The target is a Drosophila EF-hand domain-containing protein.

Target sequence: MGTAASRHLSAQELIEIQVESGFSLPRIDYLYGLYQSLDRDSEDRVLRSELLRVPPVARHPLAERLVDALLHPSLGFRHFVRGLAHFRRSEPLERKLAAMLLLFDEDGDGLLSAEQCHALLVRLPATRRELRAMRWRLNQLLAEKSPEMSPDSCKLDTEDFAYITRGLDLEQSLSLRFH

Starting minibinder sequence: LTEPEREAFRRLYDYFEPIFDDLERRFSASTSGEEKRRLAFEGAANSQRYDEAKRREDEAVARAAQ

In silico complex, binder last:
């Protein structure tokens, strides 16, 4: 039987998850019930398409990248909760921004290439006008960092991204919506 | 949207859309890194002007609703 181990979370596990995630116990219970409904054989083998339909995930602007992060290197309930916790409503904006950049940061160096930044920007809940303004701010930063406007010659950090996205309410937009 | 809100959006659109359309056309057509750099700064400057104009229109609309 796969991981027949954790059909039921111990009190110790619940406390550890609460401390690590910052979610309330009722929220953790809700998430556990939802996770179990998708993990029917208790082997942590939930399909990407099923995770994308989880309500707080489905409503999130970065759902696809979030799911990819939840599946890598391997899925598990504790990893699932930790991944979501970065975007809980009470998470400070600075930490949400850092978590968001990590979803796109393939190198793990805390920086995004111009291409990665563009991929992130098109996913944000922005009007066409807002996206246009953000693209020009990105162009400006690239020009400041690279006189030849070479995409591969510069990297962007969270401060650069905060500048690019000044017109959006990312604290609210990046928050998980449970109802 | 109220009529004042629609009118404010129209003014911003009519003024800024041609500016950004022209900037995008010139940026896409350019093969000069130096020219692209100048256009990038011009585009960002216009983005700031748009943000300021929008802020002023939102304040004016809010005041008129009093």
């Amino acid at each position: 039987m796969g991981t027949a181990a954790s059909r039921h979370l111990s009190a110790q596990e619940l406390i550890e998850i609460q401390v690590e995630s910052g979610f309330s116990l009722p929220r953790i219970d809700y998430l556990y019930g939802l996770y179990q409904s998708l993990d029917r054989d208790s082997e942590d083998r939930v399909l990407r398409s099923e995770l994308l339909r989880v309500p707080p995930v489905a409503r999130h602007p970065l759902a696809e990248r979030l799911v990819d992060a939840l599946l890598h290197p391997s899925l598990g309930f504790r990893h699932f909760v930790r991944g979501l916790a970065h975007f809980r409503r009470s998470e400070p904006l600075e930490r949400k921004l850092a978590a968001m950049l990590l979803l796109f940061d393939e190198d793990g160096d805390g920086l995004l290439s111009a291409e990665q930044c563009h991929a992130l920007l098109v996913r944000l809940p922005a009007t066409r006008r807002e996206l246009r303004a953000m693209r020009w701010r990105l162009n400006q930063l690239l020009a400041e960092k690279s006189p030849e406007m070479s995409p591969d010659s510069c990297k962007l950090d969270t401060e650069d991204f905060a500048y690019i996205t000044r017109g959006l309410d990312l604290e609210q937009s990046l928050s998980l919506r449970f109802h | 949207l109220t009529e004042p809100e629609r009118e404010a959006f129209r003014r911003l659109y009519d003024y800024f859309e041609p500016i950004f359309d022209d900037l995008e056309r010139r940026f896409s057509a350019s093969t000069s890194g130096e020219e692209k750099r100048r256009l990038a700064f011009e585009g960002a400057a216009n983005s700031q002007r748009y943000d300021e104009a929008k802020r002023r229109e939102d304040e004016a609309v809010a005041r008129a609703a009093q």

Every structure and verdict here comes from computational prediction, and no affinity has been measured.

## Trial 1: Q48E

Q48, on the binder's second helix, has no steady contact with the target. The predicted verdict on Q48E is a roughly equivalent binder, so the starting design remains the current lead. E48 only grazes target R166, probably too lightly for the opposite charges to matter, while binder F27 picks up target N139.

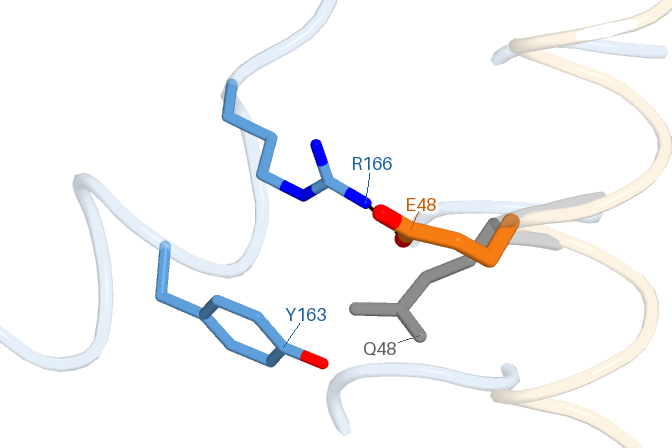
Q48E, with the old side chain in gray, the new one in orange, and target Y163 and R166 in blue. In every panel, a dashed line is a polar contact in that particular model; the text follows the consensus of the predictions, so the two can differ.

## Trial 2: A40D

Binder A40, on helix 2, rests against target N139. For the A40D variant, binding probably deteriorates. No reliable bound pose emerges, perhaps because aspartate adds bulk and a charge that is costly to bury.

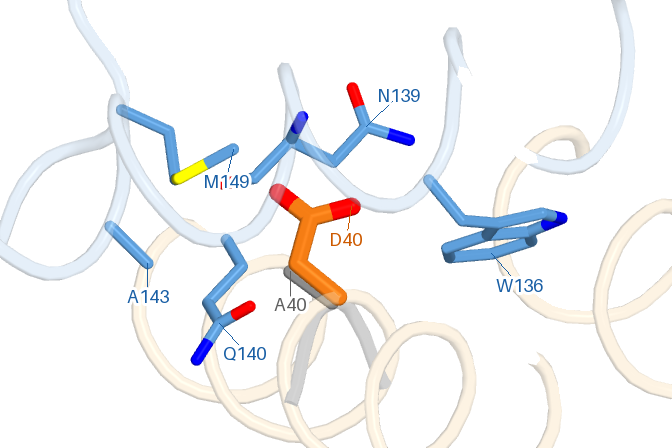
A40D laid onto the earlier design's pose, with target W136, N139, Q140, A143 and M149.

## Trial 3: L39Y

Binder L39, on helix 2, just brushes target W136. Under L39Y, predicted affinity moves downward. The binder's placement becomes uncertain. The larger ring may be hard to accommodate, but so slight an original contact does not explain the loss.

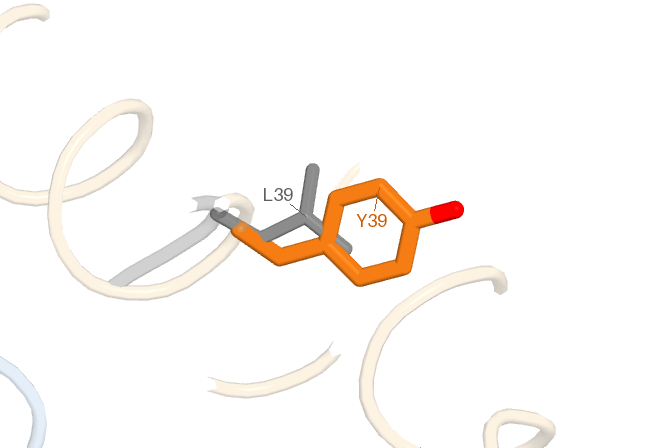
L39Y, with no target residue close enough to be drawn.

## Trial 4: E24Q

Binder E24, on helix 1, forms a salt bridge with target R132 and lies against W136. From what the model says, E24Q likely enhances binding greatly, and the variant becomes the current lead.

Q24 keeps only a glancing contact with W136. Binder D21 also loses its bridge to R132, and F27 exchanges target M149 for N139. Removing one charge from an acidic stretch may ease repulsion within the binder, but the contacts alone do not explain the gain.

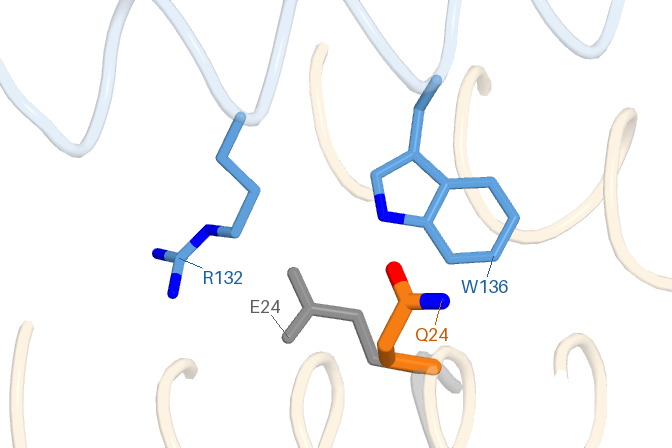
E24Q beside target R132 and W136.

## Trial 5: E17D

In the current lead, E17 on helix 1 pairs with target R132. Once E17D is introduced, the predicted interaction strengthens, and the substitution is carried forward with E24Q.

D17 bridges both R129 and R132 of the target. Binder S47 gains a hydrogen bond to the backbone of target A133, while binder F9 leaves R129. The shorter side chain plausibly holds its charge where both arginines can reach it.

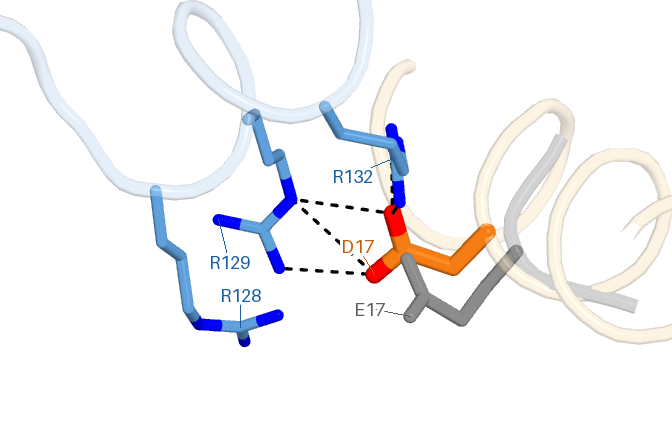
E17D beside target R128, R129 and R132.

## Trial 6: A44E

Binder A44, on helix 2, sits against target Q140. The predicted verdict on A44E is a severely impaired binder. No convincing complex forms, suggesting that a long, charged side chain does not fit where a methyl group did.

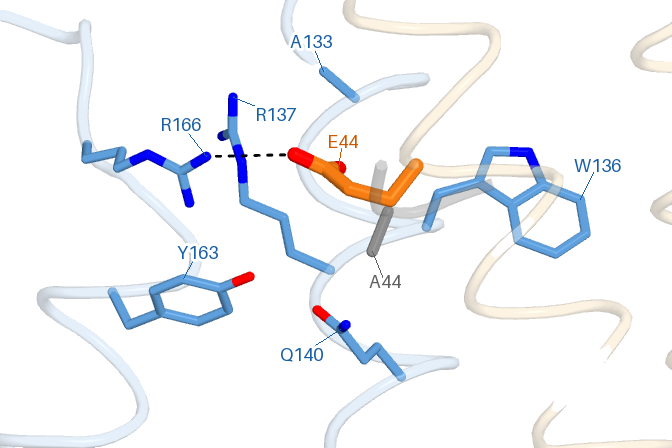
A44E among target residues including W136, R137 and Q140.

## Trial 7: D51F

Binder D51, on helix 2, makes a salt bridge with target R137. For the D51F variant, binding probably deteriorates sharply. The binder adopts a different pose, with F51 against target A11, L14, I15 and L25. The lost charge pair may have helped fix the original placement, while the ring may favor a hydrophobic patch elsewhere.

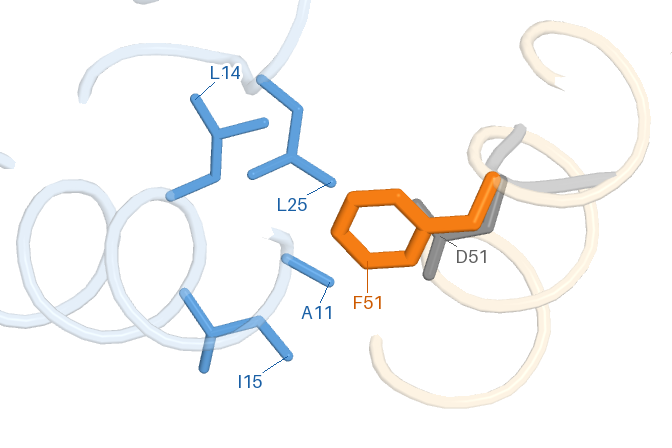
D51F with the old binder laid onto the new pose, beside target A11, L14, I15 and L25.

## Trial 8: S47M

Binder S47, on helix 2, touches target A133 and R137 and hydrogen-bonds to the A133 backbone. Under S47M, predicted affinity hardly moves, and the current lead keeps serine. M47 meets A133 and W136, while binder Y50 loses target R129. New hydrophobic contact may roughly repay the lost hydrogen bond.

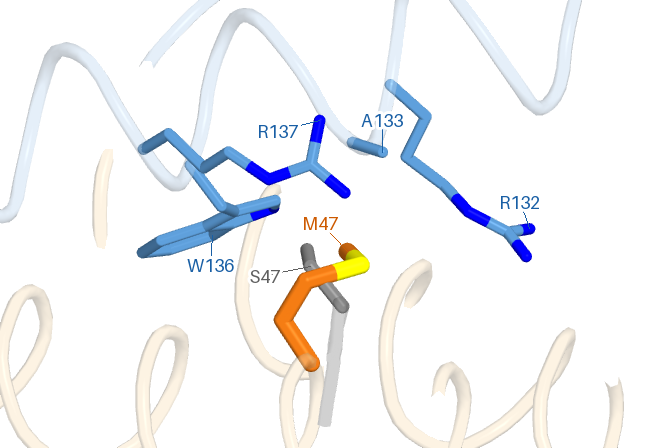
S47M beside target R132, A133, W136 and R137.

## Trial 9: A44T

A44T puts a branched, polar side chain where the binder's alanine meets target Q140. According to the model, it likely diminishes binding greatly. No dependable pose is found. Since neutral threonine fares as glutamate does, size looks a likelier cause than charge.

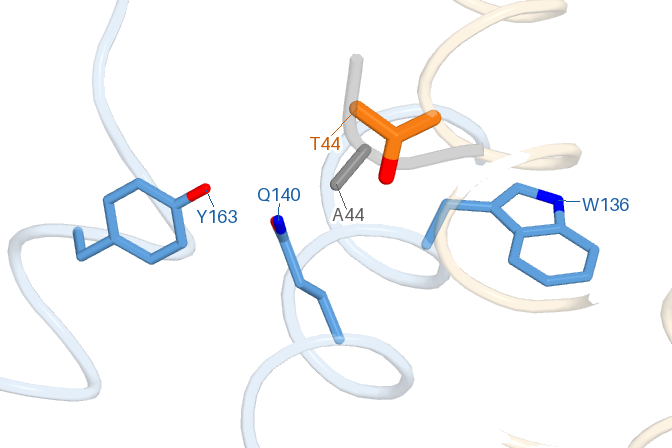
A44T beside target W136, Q140 and Y163.

## Trial 10: F27L

In the current lead, F27 on helix 1 lies against target W136 and M149. Once F27L is introduced, the predicted interaction persists essentially unaltered, and the substitution is not kept. L27 retains W136 but loses M149, suggesting that nonpolar contact with the tryptophan is enough here.

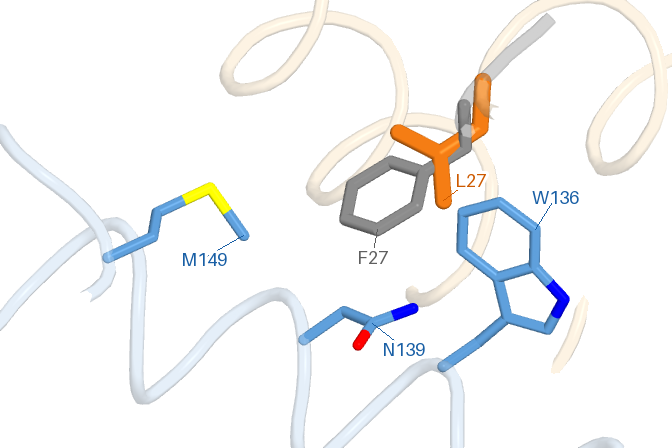
F27L beside target W136, N139 and M149.

## Trial 11: D17L

Binder D17 pairs with target R129 and R132. For D17L, the computed verdict is a greatly impaired binder. The complex cannot be modelled with confidence. Leucine is similar in size to aspartate but cannot form salt bridges, so the negative charge appears to be what matters.

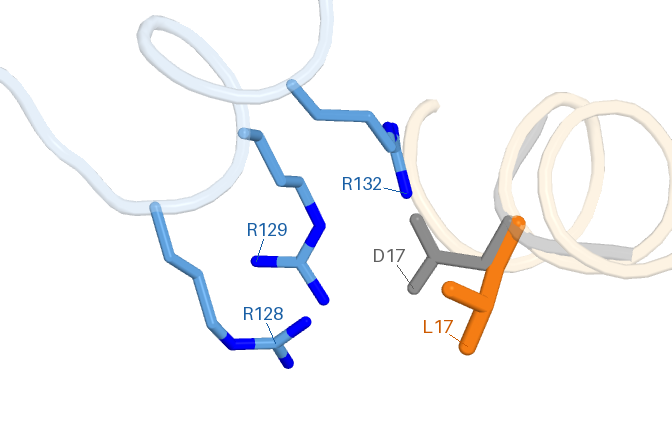
D17L laid onto the earlier design's pose, with target R128, R129 and R132.

## Trial 12: A44G

A44G removes the binder methyl group that touches target Q140. For this variant, binding probably persists about unchanged, so alanine stays. G44 only skims target W136 and Q140, and binder Y50 loses target R129. Taken with glutamate and threonine, this suggests that smallness matters more than the methyl contact.

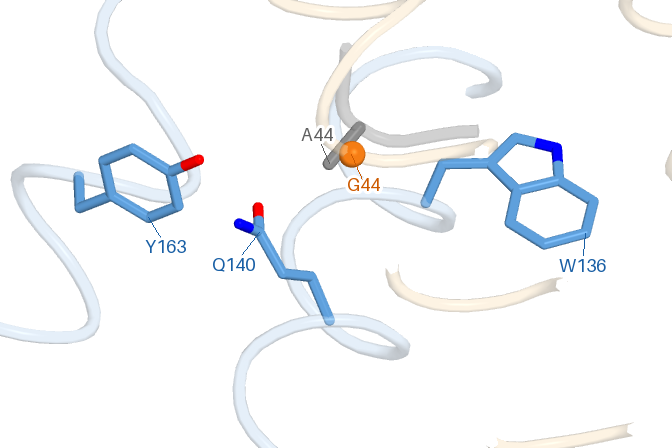
A44G beside target W136, Q140 and Y163.

## Trial 13: R37L

Binder R37, on helix 2, leans on target A143 and hydrogen-bonds to its backbone. Under R37L, predicted affinity falls steeply. The binder finds no settled placement, plausibly because leucine's side chain has neither arginine's reach nor its hydrogen-bond donors.

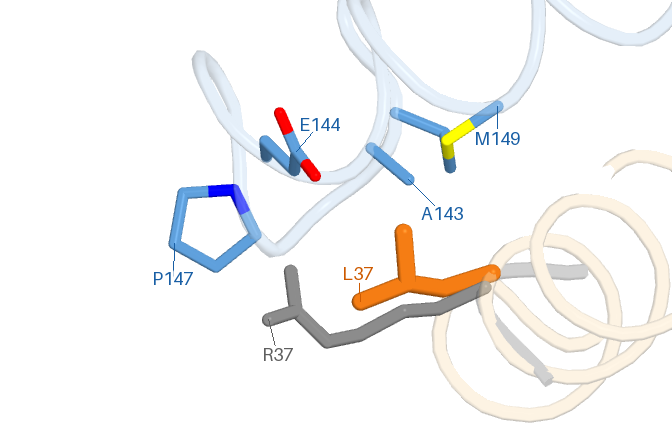
R37L laid onto the earlier design's pose, with target A143, E144, P147 and M149.

## Trial 14: A40T

A40T enlarges the binder residue facing target N139. From what the model says, it likely weakens binding by a wide margin. As with aspartate, no trustworthy pose results. Both replacements are larger than alanine, which points to a shortage of room.

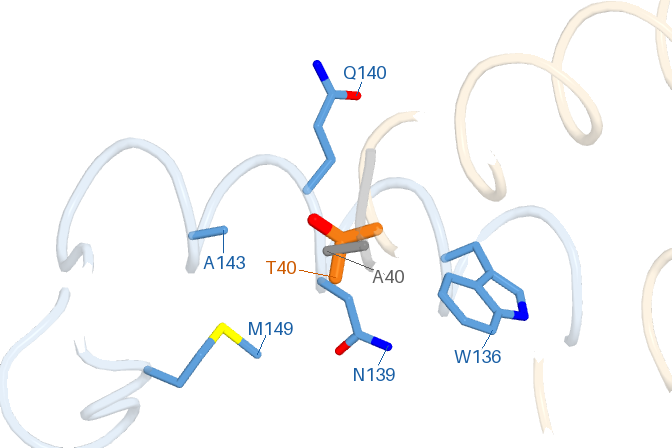
A40T beside target W136, N139, Q140, A143 and M149.

## Trial 15: Y13E

Binder Y13, on helix 1, lies along target R129. Once Y13E is introduced, the modelled interaction stays about as strong, and tyrosine is retained. E13 preserves the contact and adds a salt bridge to R129. That may bring little because binder D17 already pairs with this arginine.

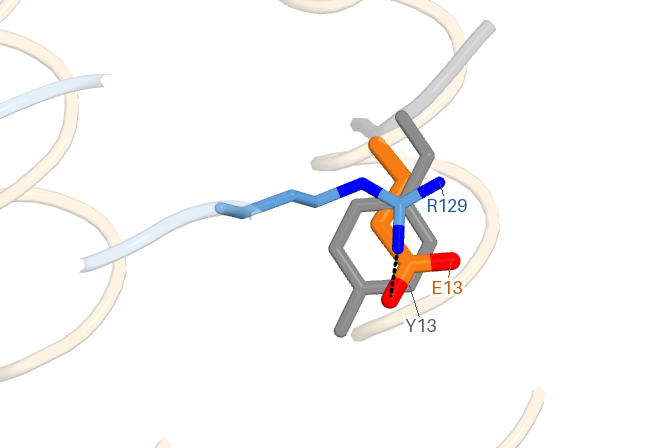
Y13E beside target R129.

## Trial 16: S47V

S47V replaces the binder serine that touches target A133 and R137 and bonds to the A133 backbone. The predicted verdict is an improved binder, which becomes the current lead.

V47 nestles against target A133, W136 and R137. Binder K36 gains target M149, while binder Y50 loses target R129. Methionine also reaches W136 but gives up R137, so compact valine may fill this space better.

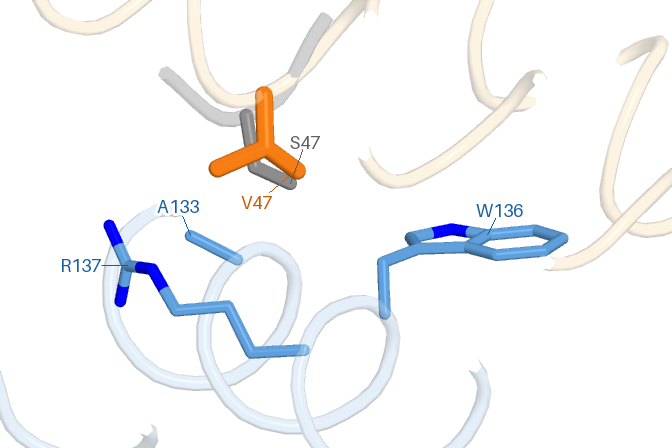
S47V beside target A133, W136 and R137.

## Trial 17: F20M

Binder F20, on helix 1, presses against target R132 and W136. For the F20M variant, binding probably remains much the same, and the current lead stands. M20 keeps both contacts, although binder V47 loses target R137. A flexible hydrophobic chain can apparently stand in for the ring.

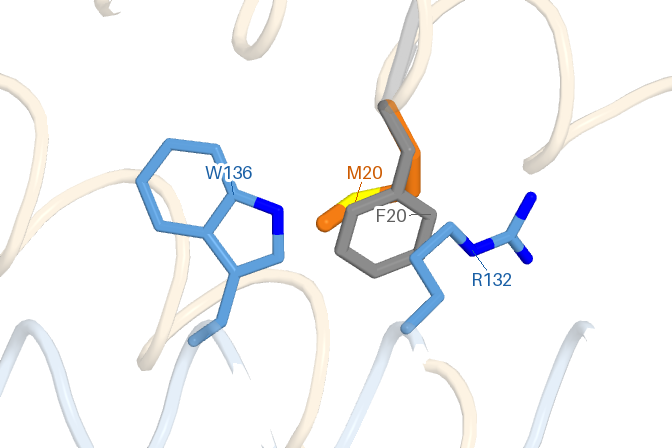
F20M beside target R132 and W136.

## The best design and what the target favors

The best design carries E17D, E24Q and S47V. Its interface is modelled with confidence, and it is predicted to bind far better than the start.

Final sequence: LTEPEREAFRRLYDYFDPIFDDLQRRFSASTSGEEKRRLAFEGAANVQRYDEAKRREDEAVARAAQ

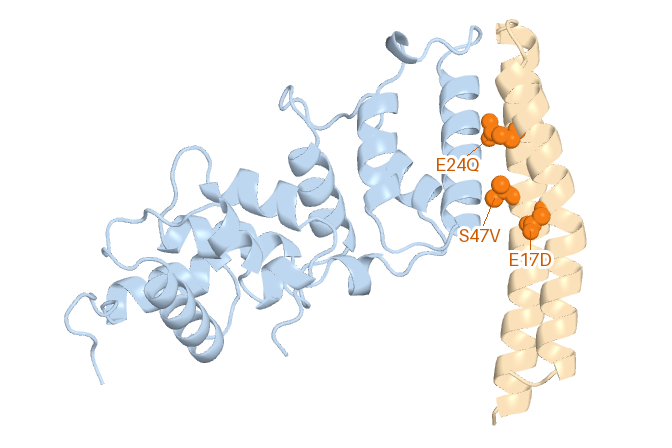
The final complex, with the target pale blue, the binder pale orange, and the side chains changed by E17D, E24Q and S47V as orange spheres.

On binder helix 1, the predictions favor an acid at position 17, preferably aspartate, facing target R129 and R132. Hydrophobic residues at 20, 23 and 27 cover target W136, with methionine tolerated at 20 and leucine at 27. Position 24 does much better with glutamine than glutamate, despite the lost salt bridges.

On binder helix 2, they favor arginine at 37 for the backbone of target A143, valine at 47 against target A133, W136 and R137, and aspartate at 51 to pair with R137. Positions facing target N139 and Q140 do best when small: alanine at 40, and alanine or glycine at 44. Binder F41 contacts target Q140, A143 and E144, though no substitution tests it.

The predictions argue against enlarging binder positions 40 or 44, placing tyrosine at 39, or trading the charged side chains at 17, 37 and 51 for hydrophobic ones.